Q: The target is a Rieske domain-containing protein: MAWHKLFNSSAEAKAAIPLTKAKLFIIDGQRICLAQTAAGFFAVDDECPHLGESLSKGTTNYLNEVVCPWHNYRYNLNNGAECKYRTRSVKTYSIKEEAAGLYIEV

The starting nanobody, numbered sequentially, is: EVQLVESGGRLVRTGGSLRLSCAASGFTFSDFAMGWFRQAPGKEREVVAAIDEDGDITWHADFVKGRFTISRDNAKNTVYLQMNSLKPEDTAVYYCAANKIDDDGSATEYWGQGTQVTVSS

Co-folded model of the target and the binder:
Amino acid sequence: MAWHKLFNSSAEAKAAIPLTKAKLFIIDGQRICLAQTAAGFFAVDDECPHLGESLSKGTTNYLNEVVCPWHNYRYNLNNGAECKYRTRSVKTYSIKEEAAGLYIEV
Amino acid sequence: EVQLVESGGRLVRTGGSLRLSCAASGFTFSDFAMGWFRQAPGKEREVVAAIDEDGDITWHADFVKGRFTISRDNAKNTVYLQMNSLKPEDTAVYYCAANKIDDDGSATEYWGQGTQVTVSS
């Protein structure tokens, strides 16, 4: 696993991914949903475990979840768990924010 | 007219407890997730806790986990924050907020005016 720089600053990251929104990144062949909540930036696998819809097309909420746009399945961004435990969890990725920028471990 | 009115903020000593209330009117309360936020002087507003529409799912920020508990009573259109083991770092204005994500992904969000909590040494 290795650290990858996604943004050169927190301000750049917030401009690219507004609060409640997410963006798709492809890093080492992995499709990753990078999301912003009121608690910060979080990363999960982009494929919704329910039916495979892209989580980066969804929104985030107060519960620190990403909401799949197709059937509104919700996934906890800290541990990947689906809110009613109806599907398998999504994989989560570590994010770190430093003076030099925002990084993801893939 | 939409209103969220926080109450219960006051001065307490370190180690003390408070219960904040937020009374909602002017919208269908049970359609909204609810959150508590706080803002200390010179700091950005930060999320403290949140609860889903029917109260089944809660989330708490790590800095309050084990000390604060969010709950709601949909019959009374009220959300609560039980605050235990208070620390001086918890001194802030606490805001109640309501949020609904519609099926098309758009959001409706309402905010209260805030209630001051002060925790003394």

A: All structures and outcomes here are computed predictions, not measurements.

Q: Binder Asp103, in CDR3, grazes target Asn72. Is Asp103Tyr a stronger or weaker binder than the starting sequence?

A: Predicted stronger, so it becomes the parent sequence. Tyr103 also only grazes Asn72, leaving the gain unexplained.

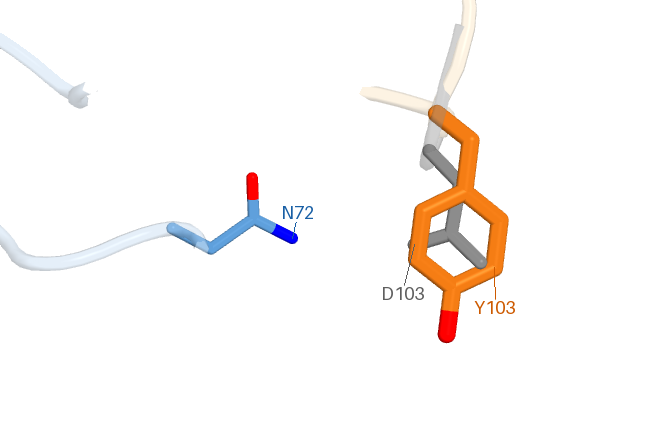
Asp103Tyr beside target Asn72, with the old side chain gray, the new orange and target residues blue. These views use one predicted model apiece and draw its polar contacts as dashes; the text follows the consensus of the predictions, so the two can differ.

Q: CDR3's Ala98 brushes target Tyr62. Could Ala98Glu cost the binder some grip?

A: Yes, the predicted grip loosens sharply, and the swap is dropped. No reliable binding pose emerges; a larger, charged side chain may not fit here.

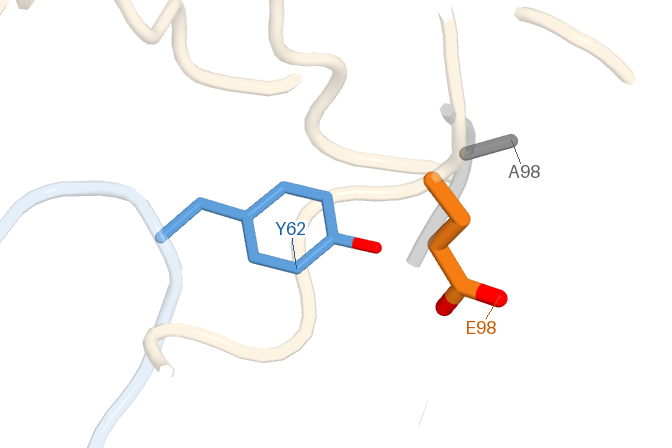
Ala98Glu overlaid on the earlier pose, near target Tyr62.

Q: CDR2's Trp59 rests on target Ala39, Leu63 and Asn64, while binder Ala98 skims Tyr62. I can only afford improvements. Does Trp59Leu with Ala98Leu qualify?

A: It doesn't; predicted binding falls steeply. The binder's placement becomes uncertain, and either swap could be responsible.

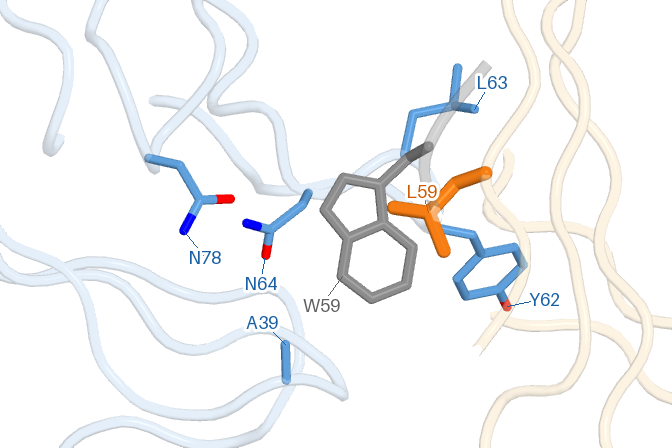
Trp59Leu with target Ala39, Tyr62, Leu63 and Asn64.

Q: In CDR3, Asn99 lies against target Tyr62 and Tyr103 grazes target Asn72. Does Asn99Lys with Tyr103Asp bind more tightly than the parent sequence?

A: No; predicted binding is far weaker, without a dependable pose. The starting sequence tolerates Asp103, which points to lysine as the main problem.

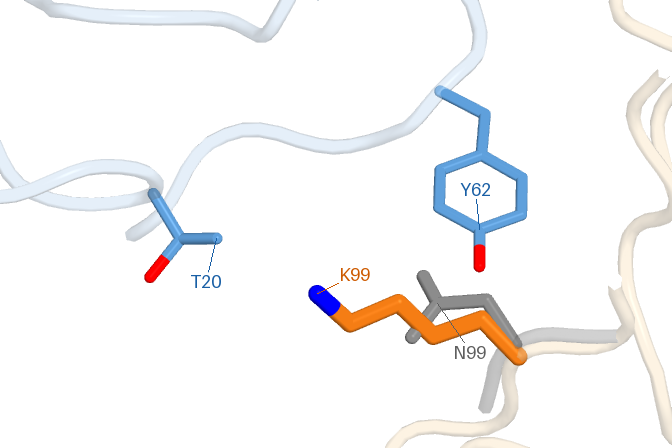
Asn99Lys overlaid on the earlier pose, near target Thr20 and Tyr62.

Q: CDR1's Gly35 and CDR3's Ala98 both lightly touch target Tyr62. Is Gly35Tyr with Ala98Tyr stronger or weaker?

A: Much weaker in the prediction, with no settled placement. Two rings probably crowd positions suited to small residues.

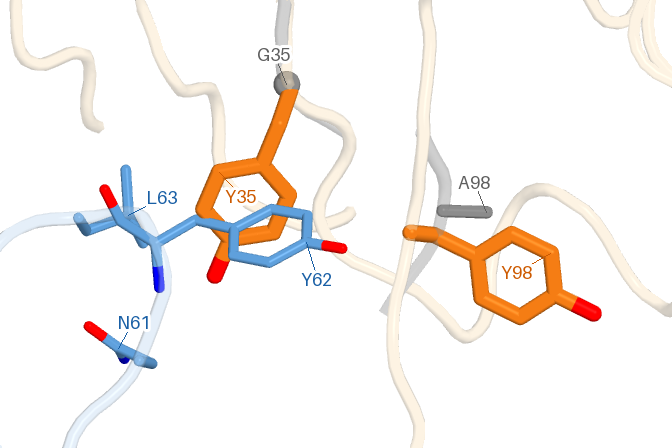
Gly35Tyr and Ala98Tyr overlaid on the earlier pose, near target Asn61, Tyr62 and Leu63.

Q: CDR3's Glu109 hydrogen-bonds to target Tyr62. Could Glu109Tyr loosen the grip?

A: Yes, the modelled grip loosens greatly, and the pose becomes unreliable. This parent sequence may depend on the carboxylate to hold Tyr62.

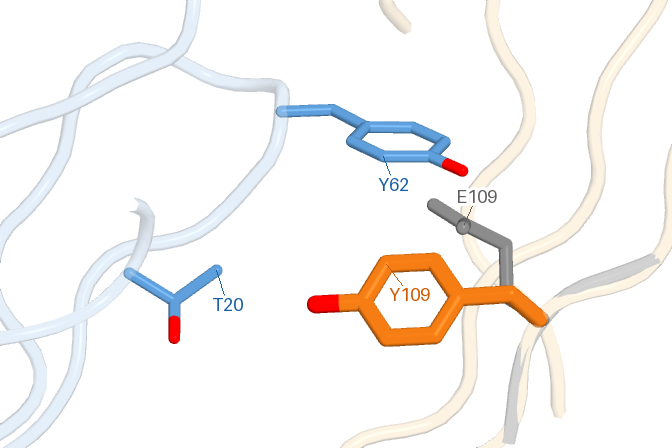
Glu109Tyr overlaid on the earlier pose, near target Thr20 and Tyr62.

Q: CDR2's Ile51 skims target Leu63, and binder Glu109 has that bond to Tyr62. Does Ile51Phe with Glu109Asp qualify as an improvement?

A: It doesn't; computed binding plunges, leaving no trustworthy pose. Aspartate may be too short, or phenylalanine too bulky.

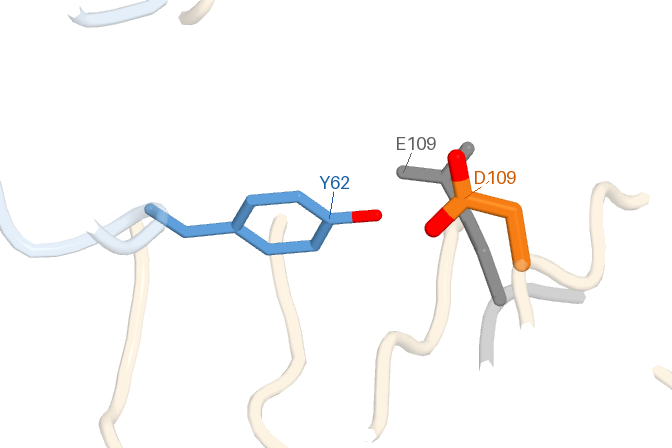
Glu109Asp overlaid on the earlier pose, near target Tyr62.

Q: The parent sequence still carries only Asp103Tyr, and its Asn99 rests against target Tyr62. Does Asn99Gln bind more tightly?

A: Yes, far more tightly by prediction, and it is kept. Gln99 contacts target Asn61 and Tyr62 and hydrogen-bonds to Tyr62's backbone, although binder Glu109 loses its hydrogen bond. The extra methylene probably brings the amide within reach of the backbone.

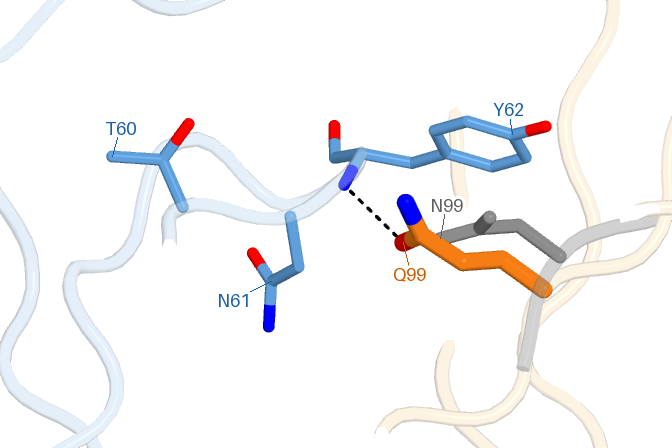
Asn99Gln with target Thr60, Asn61 and Tyr62.

Q: In CDR3, Asp102 brushes target Asn72 and Glu109 now leans on target Tyr62. Is Asp102Glu with Glu109Tyr stronger or weaker?

A: Predicted weaker, so both are dropped. Glu102 finds no lasting contact, Tyr109 stays against Tyr62, and binder Asp52 gains contact with target Leu63. The pose survives Tyr109 this time, perhaps thanks to Gln99, but neither swap can be blamed alone.

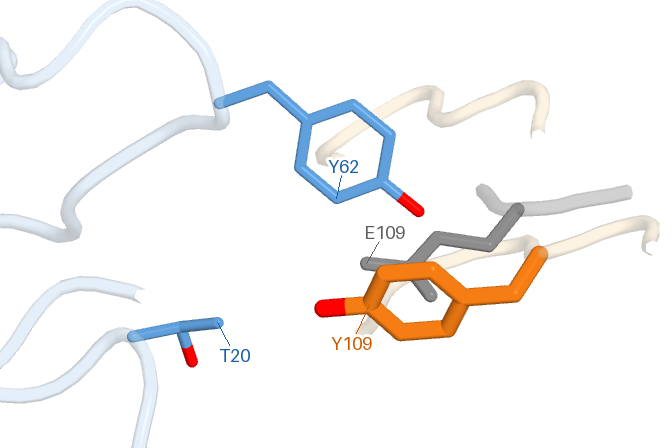
Glu109Tyr with target Thr20 and Tyr62.

Q: Binder Gln99 contacts target Asn61 and Tyr62, bonding to the latter's backbone. Could Gln99Leu cost some grip?

A: Yes, the predicted grip loosens drastically, with no dependable pose. Leucine's side chain cannot hydrogen-bond, which suggests the amide matters. Gln99 stays.

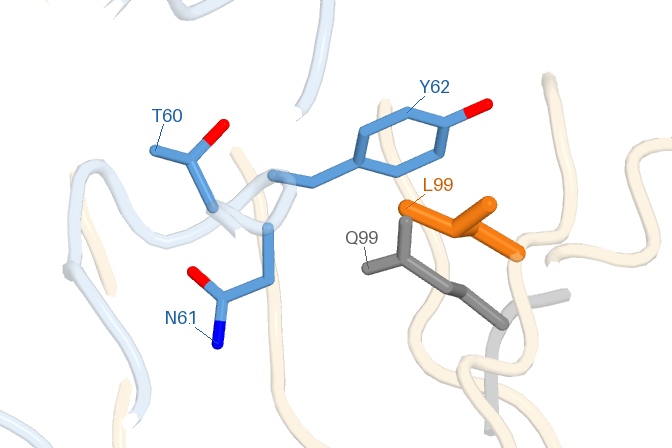
Gln99Leu with target Thr60, Asn61 and Tyr62.

Q: CDR2's Asp52 forms a salt bridge with target Arg74. Does Asp52Ala earn a place in my budget?

A: It doesn't; predicted binding is flat. Ala52 merely grazes target Leu63. The lost bridge apparently adds little, perhaps because pairing charges means stripping water from them.

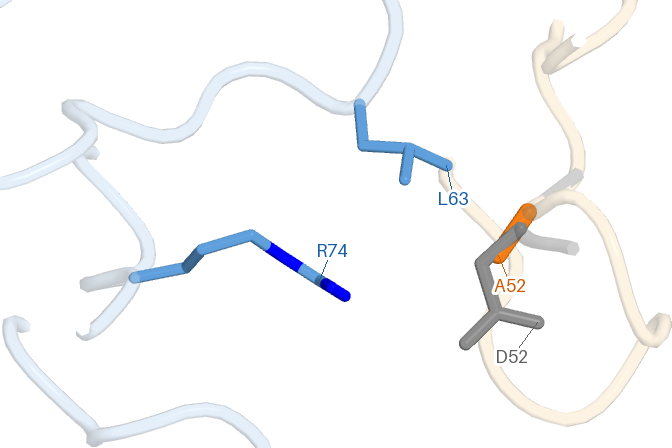
Asp52Ala with target Leu63 and Arg74.

Q: CDR3's Ala107 has no consistent target contact. Does Ala107Asn bind more tightly than the parent sequence?

A: Yes, it is predicted to, and it carries forward. Asn107 brushes target Thr20, and binder Glu109 regains its hydrogen bond to Tyr62, so the benefit may come through loop positioning.

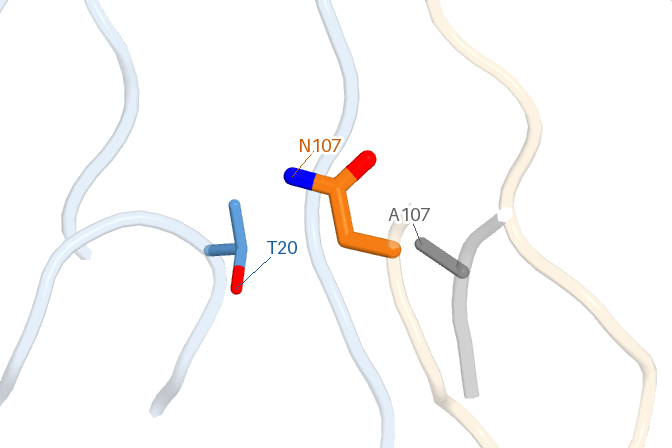
Ala107Asn with target Thr20.

Q: Binder Ile51 skims target Leu63, and CDR3's Gly105 grazes target Lys21 and Thr59. Is Ile51Leu with Gly105Tyr stronger or weaker?

A: Weaker as modelled, so neither stays. Leu51 still skims Leu63, while Tyr105 finds no stable partner. Binder Asp52 loses its salt bridge, and binder Ile101 leaves target Thr59. Replacing glycine may reshape the loop, though this round doesn't separate the swaps.

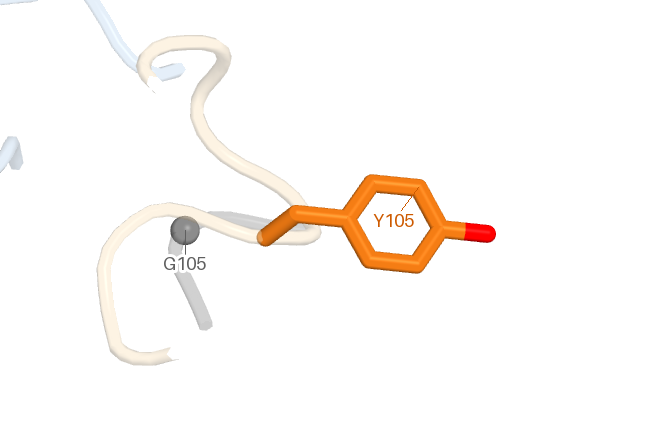
Gly105Tyr, with the old binder overlaid on the new pose.

Q: CDR2's Ile57 sits against target Cys83. Could Ile57Gln weaken the grip?

A: Yes, the predicted grip loosens, so Ile57 stays. Gln57 hydrogen-bonds to Cys83's backbone, which seemingly fails to repay the lost nonpolar packing.

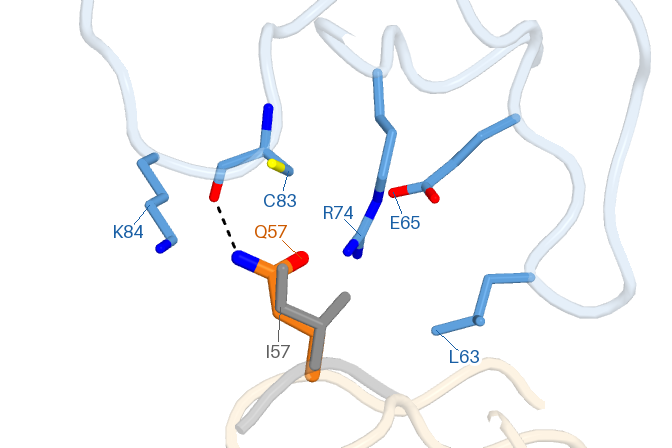
Ile57Gln with target Leu63, Arg74 and Cys83.

Q: Binder Gly35 lightly touches target Tyr62. Does Gly35Arg qualify as an improvement?

A: It doesn't; computed binding drops sharply, with no reliable placement. As the round with Gly35Tyr hints, there is probably little room here.

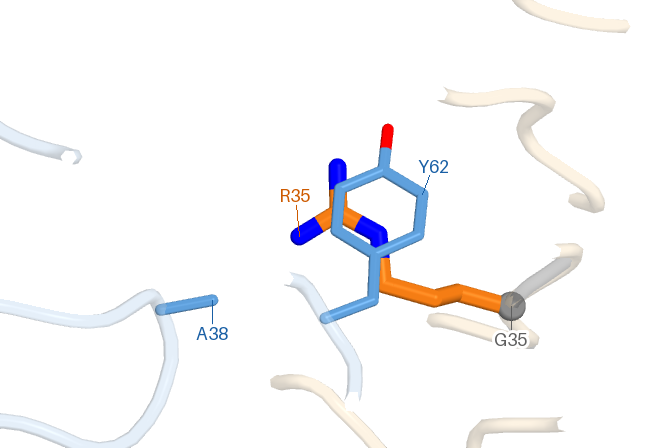
Gly35Arg overlaid on the earlier pose, near target Ala38 and Tyr62.

Q: CDR1's Ala33 grazes target Tyr62, and CDR3's Asp104 has no regular partner. Does Ala33Ile with Asp104Gly bind more tightly?

A: Yes, predicted binding tightens, and both join the parent sequence. Ile33 nestles against target Asn61, Tyr62 and Leu63, and Gly104 forms a backbone-to-backbone hydrogen bond with target Pro69. Binder Glu53 takes over the Arg74 bridge from Asp52, Gln99 bonds to target Thr60's backbone, and Ile101 meets target Val67, while Trp59 loses a hydrogen bond to target Asn78. Fuller packing, a more pliable loop or both could explain the gain.

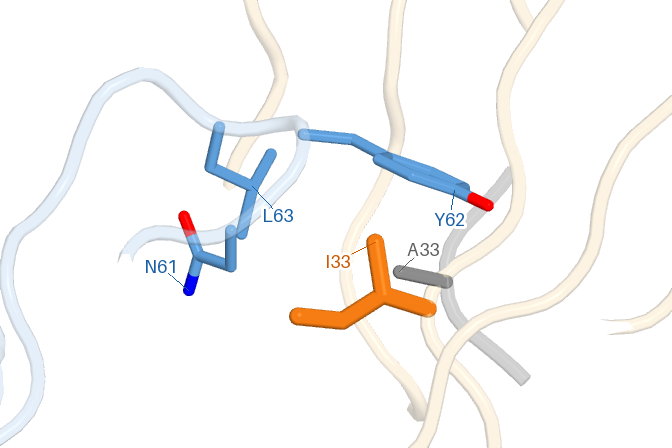
Ala33Ile with target Asn61, Tyr62 and Leu63.

Q: CDR2's Ala50 lies against target Tyr62 and Leu63. Is Ala50Ser stronger or weaker?

A: Neither; it is predicted about on par and isn't kept. Ser50 still contacts Tyr62 and bonds to its backbone but no longer rests on Leu63, plausibly an even trade.

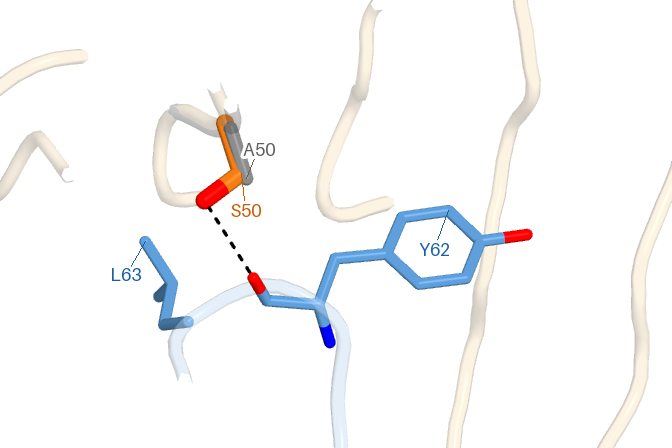
Ala50Ser with target Tyr62 and Leu63.

Q: Binder Trp59 covers target Ala39, Leu63 and Asn64. Could Trp59Ile cost some grip?

A: No, the modelled grip stays about as before, and Trp59 remains. Ile59 keeps only Leu63; binder Val47 loses target Ala39, and binder Ala50 loses Leu63. The contacts don't explain why this costs so little.

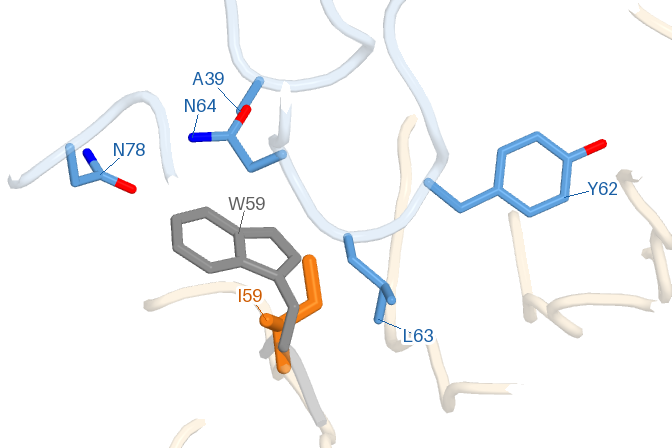
Trp59Ile with target Ala39, Tyr62, Leu63 and Asn64.

Q: Which design is best overall?

A: The one carrying Ala33Ile, Asn99Gln, Asp103Tyr, Asp104Gly and Ala107Asn, predicted to bind far better than the start: EVQLVESGGRLVRTGGSLRLSCAASGFTFSDFIMGWFRQAPGKEREVVAAIDEDGDITWHADFVKGRFTISRDNAKNTVYLQMNSLKPEDTAVYYCAAQKIDYGGSNTEYWGQGTQVTVSS

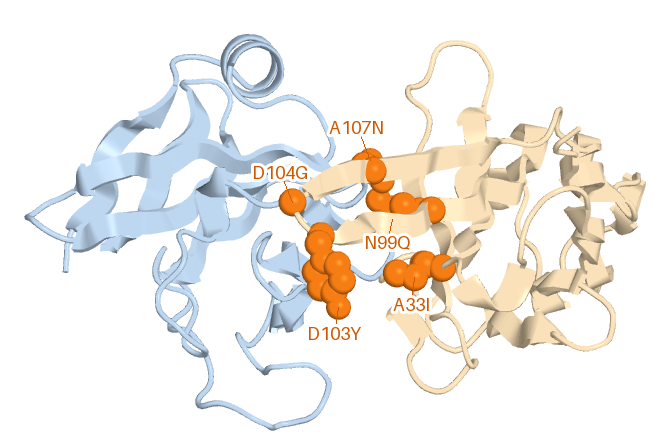
The final complex, target pale blue and binder pale orange, with changed side chains as orange spheres.

Q: What does this target want from a binder?

A: The predictions favor surrounding target Tyr62 with binder Ile33, Phe37, Ala50, Ala97 and Glu109, plus a glutamine at 99 whose amide reaches the backbone of target Thr60 and Tyr62. Nonpolar Val47 and Trp59 cover the neighboring surface, though isoleucine at 59 and serine at 50 do about as well as the originals.

In the favored CDR3, Ile101 lies on target Thr59, Asn61 and Val67, Tyr103 on target His71 and Asn72, and Asn107 on Thr59, while glycines 104 and 105 make backbone hydrogen bonds. Binder Glu44 and Glu53 pair with target Lys14 and Arg74.

The predictions disfavor large residues at binder positions 35 and 98, leucine or lysine at 99 and glutamine at 57. Every variant replacing Glu109 or Gly105 also fares worse, though mostly alongside another swap. A new hydrogen bond is no assurance of predicted gain when it costs nonpolar contact.